Student: The target is a YtzH-like protein from an unclassified Bacillus. Where does this 88-residue minibinder sit on it?

Target: MNKHKKESTTYWWIPFCFKIRDSWKGCMKMPLNQQNQMNLLKDILNNHQTDCCGSVSECEQLERLVKSLMINSEVDHNVKNLLQEIYDYSQTGAQTGNLDDHIMSNQQKLSEWVSDIDQYS

Starting binder: NENAEAKAMHRALQSLLLELIDVANYSDDVEKMEELIEEVEEFLPKLKEMMGNGPPISSTMIKNTELFVKLAGQVIEKLEAEEAAEAQ

Tutor: Binder helices 1 and 3 lie against a mostly helical site, where the target's L32, L40 and I44 are flanked by polar N36, D43, D51 and R64. All structures and outcomes here are computed predictions, unconfirmed by experiment.

Student: What does E19→N/D22→Q do? On binder helix 1, E19 grazes the target's Q61 and D22 forms a salt bridge with its R64.

Tutor: It underperforms the starting baseline badly in silico. N19 has no steady partner, Q22 hardly reaches R64, and hydrogen bonds to the target's D43 drop out. Losing the charge pair may contribute.

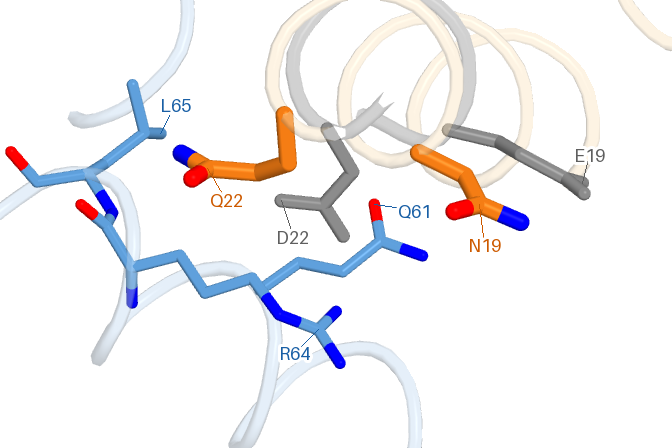
E19→N/D22→Q near target Q61, R64 and L65, with old side chains gray, new ones orange and target residues blue. Only one of the repeated predictions is pictured each time, with dashes for its possible hydrogen bonds; the discussion ignores those that don't recur across predictions.

Student: And F68→E/L71→M on helix 3? Both touch the target's L32, and F68 also covers N36 and L40.

Tutor: This variant underperforms in silico. M71 retains L32 and E68 hydrogen-bonds to N36, but position 68 leaves both leucines. A carboxylate probably suits that greasy patch poorly.

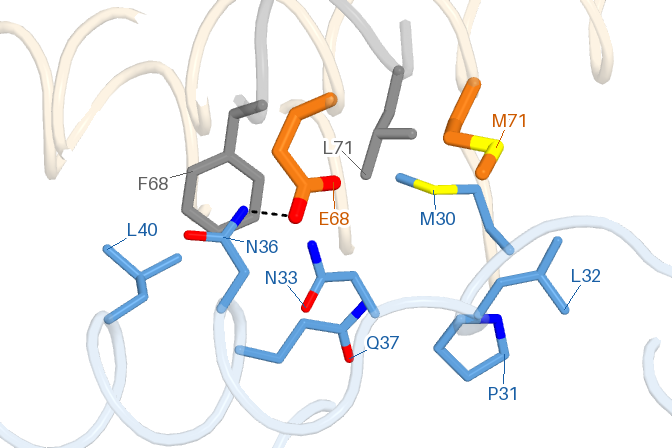
F68→E/L71→M beside target L32, N36 and L40.

Student: Next is N64→Q/L67→M. Both rest on the target's N36, with N64 hydrogen-bonding to its backbone and side chain.

Tutor: In silico, the pair underperforms. M67 keeps its contact, while Q64 loses those bonds, perhaps because the longer side chain misplaces its amide.

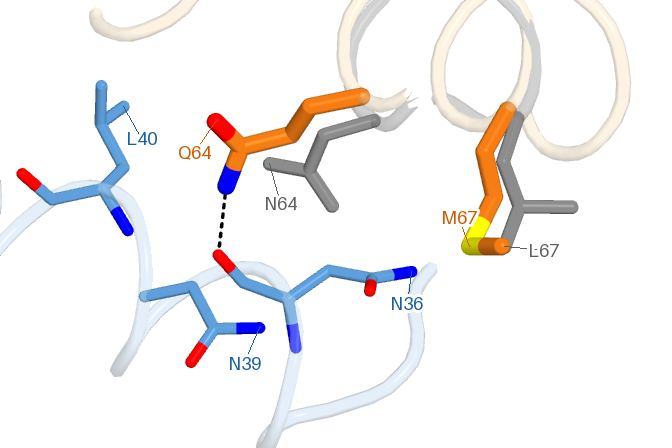
N64→Q/L67→M near target N36, N39 and L40.

Student: How about D28→M/E86→A? The binder's loop residue D28 touches the target's T9 and pairs with its K29; E86 has no steady contact.

Tutor: It ties with the baseline. The new methionine meets the target's M28, possibly offsetting the lost salt bridge.

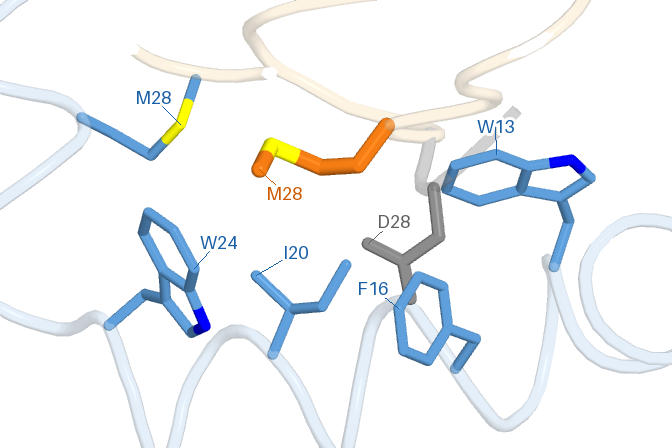
Binder D28→M near target W24 and M28.

Student: What of D22→K/E86→D, again changing the binder's partner for target R64, plus a residue off the interface?

Tutor: It underperforms by a wide margin in silico. K22 lies against R64 without a salt bridge, and the shifted pose separates binder L17 from target L40. D86 has no partner, so position 22 is the likelier cause.

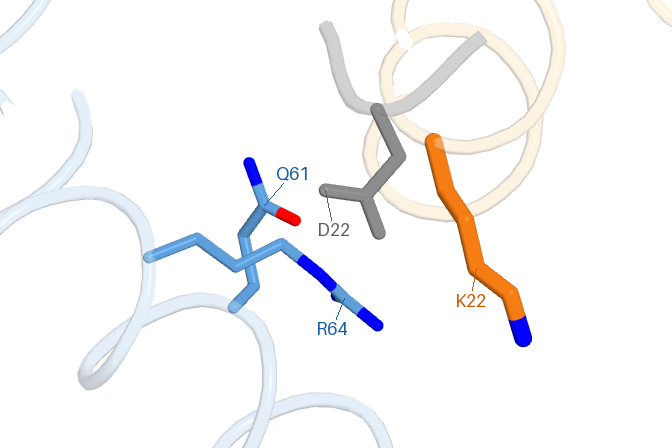
D22→K beside target Q61 and R64.

Student: Then Q14→N/E86→A? On helix 1, Q14 hydrogen-bonds to the target's D43 and N47 and leans on I44.

Tutor: This one outperforms in silico and becomes the baseline. N14 keeps I44 and N47 but releases D43, while binder I21 reaches target M30. The shorter amide may let the helix settle better, though neither mutation is tested alone.

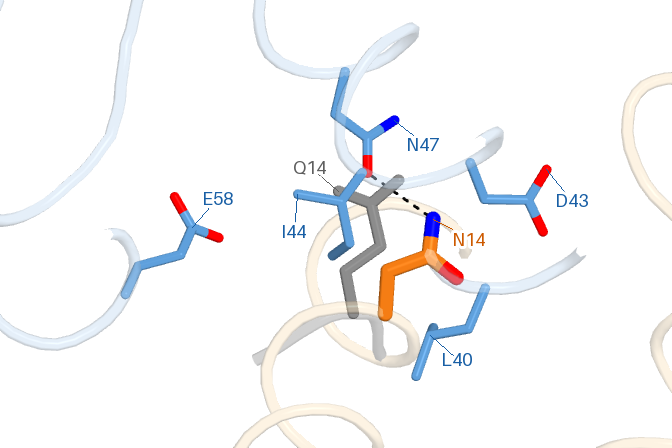
Q14→N among target D43, I44 and N47.

Student: What follows from Y26→M/V75→T? Binder Y26 now contacts the target's G26 and R64, and V75 its K29 and M30.

Tutor: The variant underperforms in silico. M26 retains only R64, and T75 only K29. Giving up a broad ring and a nonpolar contact plausibly weakens this edge.

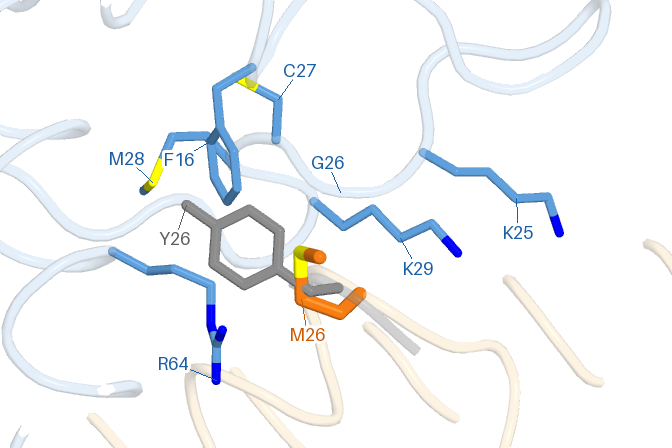
Binder Y26→M near target G26 and R64.

Student: And R11→Y/K78→S? Binder R11 touches target N47 and forms a salt bridge with D51; K78 brushes target W24.

Tutor: It also underperforms in silico. Y11 keeps N47 alone and S78 has no partner. Leaving D51 without a countercharge may be the cost.

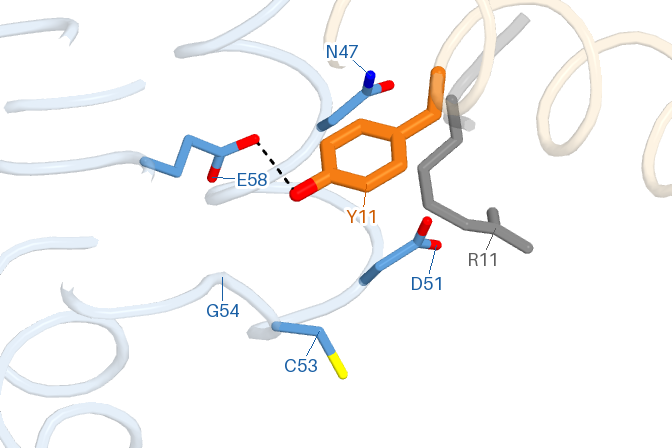
R11→Y near target N47 and D51.

Student: R11→I/E82→Q replaces the same arginine, along with a glutamate that skims the target's K25. How does it fare?

Tutor: About level with the baseline. I11 meets target G54, Q82 makes no steady contact, and binder K7 moves onto target D51 and C53, which may compensate.

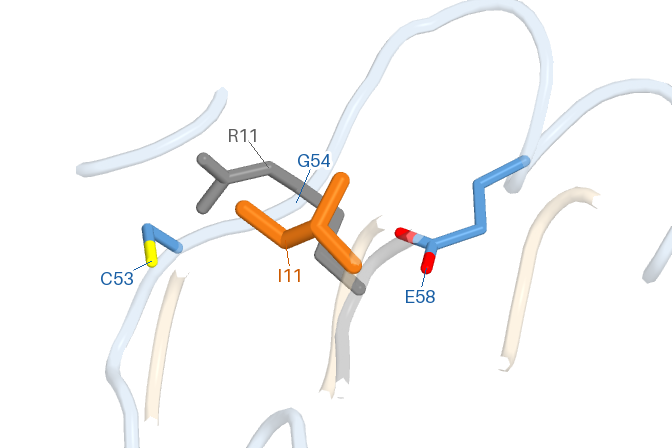
R11→I near target C53, G54 and E58.

Student: What about D22→E/L71→Q? Binder D22 touches target Q61 and pairs with R64, while L71 sits on target M30, P31 and L32.

Tutor: It strongly outperforms in silico, and both mutations join the baseline. E22 keeps the salt bridge. Q71 stays on L32 and hydrogen-bonds to the target's N33 backbone and N36, so an amide seems suited to this polar rim. In the shifted pose, binder K7 also pairs with D51.

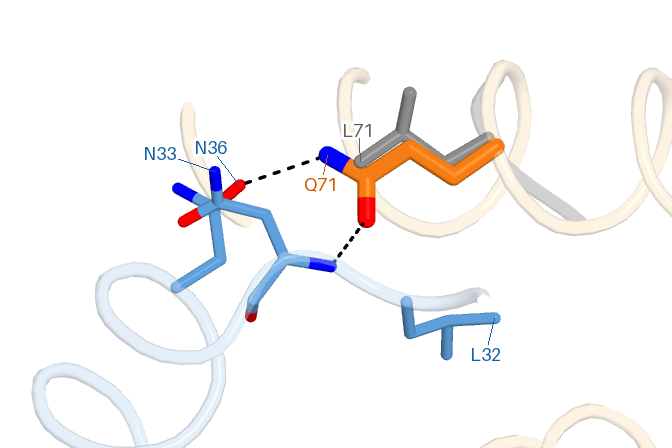
L71→Q beside target L32, N33 and N36.

Student: Now E22→D/L79→I, shortening the binder's link to target R64 and changing a leucine with no steady contact?

Tutor: That underperforms in silico. D22 still pairs with R64, but binder S15 loses its backbone hydrogen bond with target Q61, and binder N25 leaves target P31. The shorter acid may pull the helix out of place.

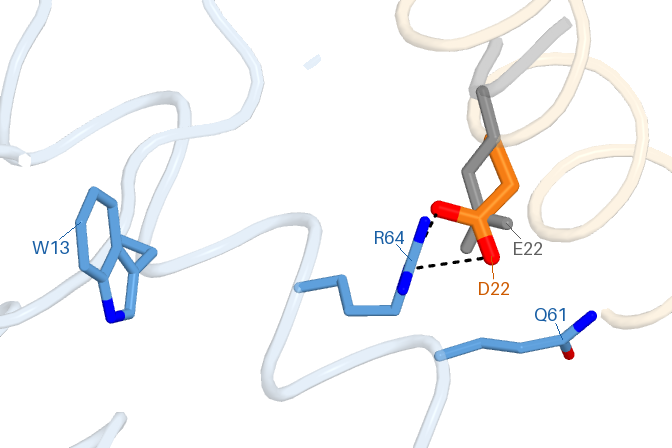
E22→D near target Q61 and R64.

Student: And L17→I/E22→D, where binder L17 rests on target L40?

Tutor: Again the variant underperforms in silico. I17 keeps L40 and D22 keeps R64, yet binder N25 loses the target's M30, P31 and L32. The shared aspartate is a likely cause.

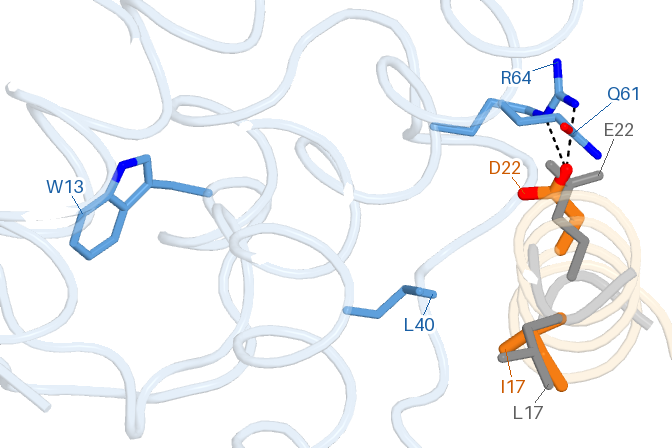
L17→I/E22→D near target L40 and R64.

Student: What does D28→L/A86→I do? Neither binder residue has a steady partner in this baseline.

Tutor: Little changes in silico. Neither replacement engages the target, so the added hydrophobic surface probably goes unused.

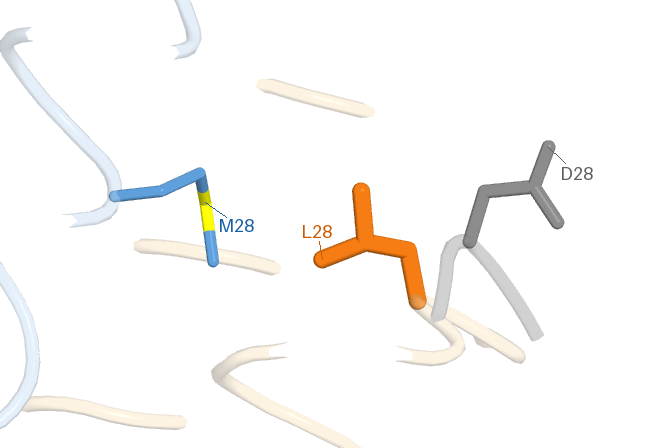
Binder D28→L near target M28.

Student: And G52→K/L79→I, in a binder loop and helix 3, both off the interface?

Tutor: It matches the baseline, with both still unengaged. That points to E22→D as the reason the earlier variant containing L79→I falls short.

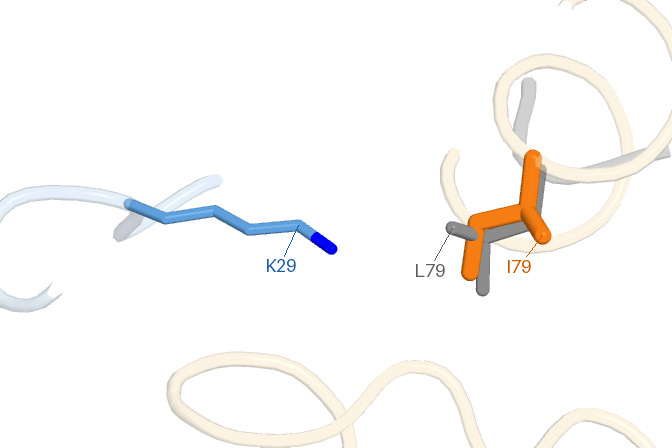
L79→I near target K29.

Student: How does K7→H/E22→N do? These helix 1 residues form salt bridges with the target's D51 and R64, respectively.

Tutor: In silico, it underperforms. H7 and N22 only graze those partners. Largely neutral side chains cannot maintain the charge pairs, though their separate costs are unclear.

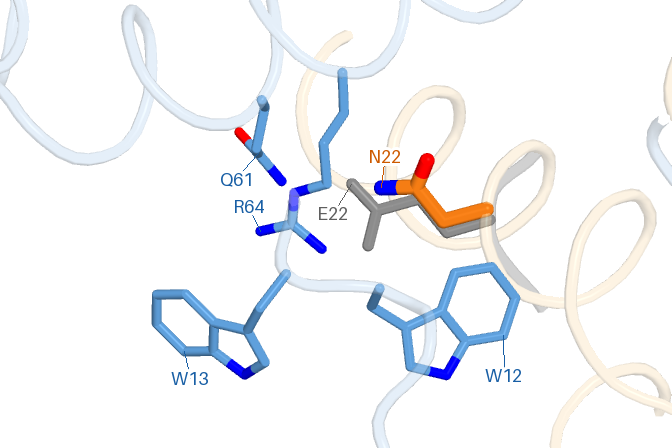
E22→N near target Q61 and R64.

Student: What about E22→R/L67→A? Binder E22 pairs with target R64, and L67 lies on target N36.

Tutor: The result is roughly unchanged, although R22 brings a like charge near R64 and A67 scarcely reaches N36. Binder I21 gains target L65, but the contacts don't really explain this tolerance. Evidently that salt bridge is not always required.

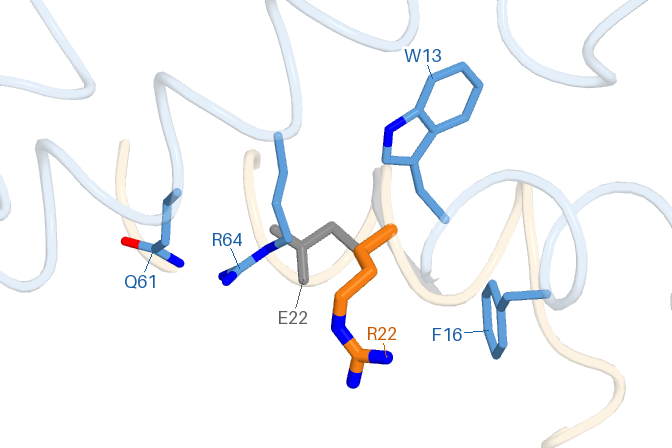
E22→R near target Q61 and R64.

Student: And K7→H/F68→N? Binder K7 pairs with target D51, and F68 spans target L32, N36, Q37 and L40.

Tutor: It underperforms severely in silico. Both replacements make only faint contact, and the binder's M61 and N64 lose interactions too. The other K7→H variant suffers less, suggesting that the ring supports helix 3's fit.

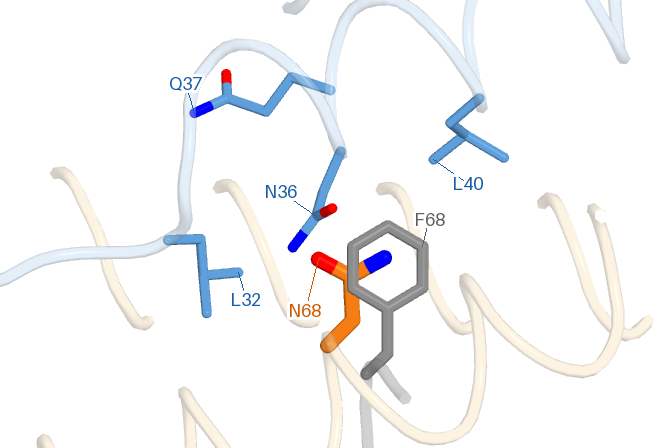
F68→N beside target L32, N36, Q37 and L40.

Student: Which design is best overall?

Tutor: The one carrying Q14→N/D22→E/L71→Q/E86→A, which far outperforms the start in silico and has a confidently predicted interface.

Final binder: NENAEAKAMHRALNSLLLELIEVANYSDDVEKMEELIEEVEEFLPKLKEMMGNGPPISSTMIKNTELFVKQAGQVIEKLEAEEAAAAQ

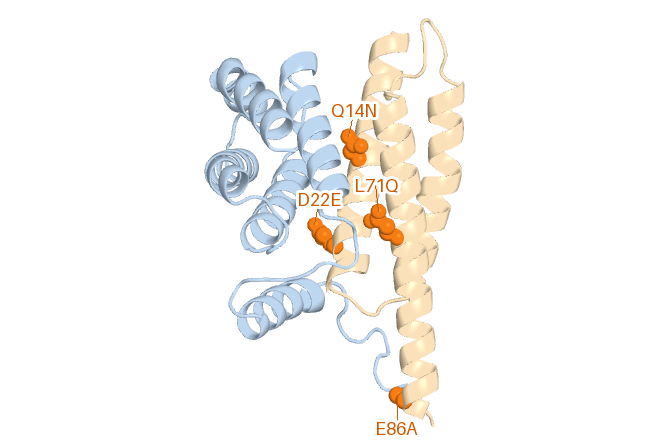
The final complex, with target pale blue, binder pale orange and side chains that differ from the start as orange spheres.

Student: So what does this target want from a binder?

Tutor: The predictions favor a hydrophobic center, with binder L17, L18, I21, M61 and especially F68 covering the target's L32, L40 and I44. Around it, they favor amides of suitable length: binder N14 near target D43, N64 against N36 and N39, and Q71 reaching N33 and N36. At the ends of helix 1, they favor a positive side chain near target D51 and glutamate at 22 facing R64, although arginine is tolerated there alongside L67→A.

Mutations mostly come in pairs, so individual credit is uncertain. Still, the predictions argue against polar replacements for binder F68, lengthening N64, replacing Y26 and V75 together, or putting aspartate, lysine or an amide at 22. Changes at binder positions 28, 52, 79 and 86 appear to matter little.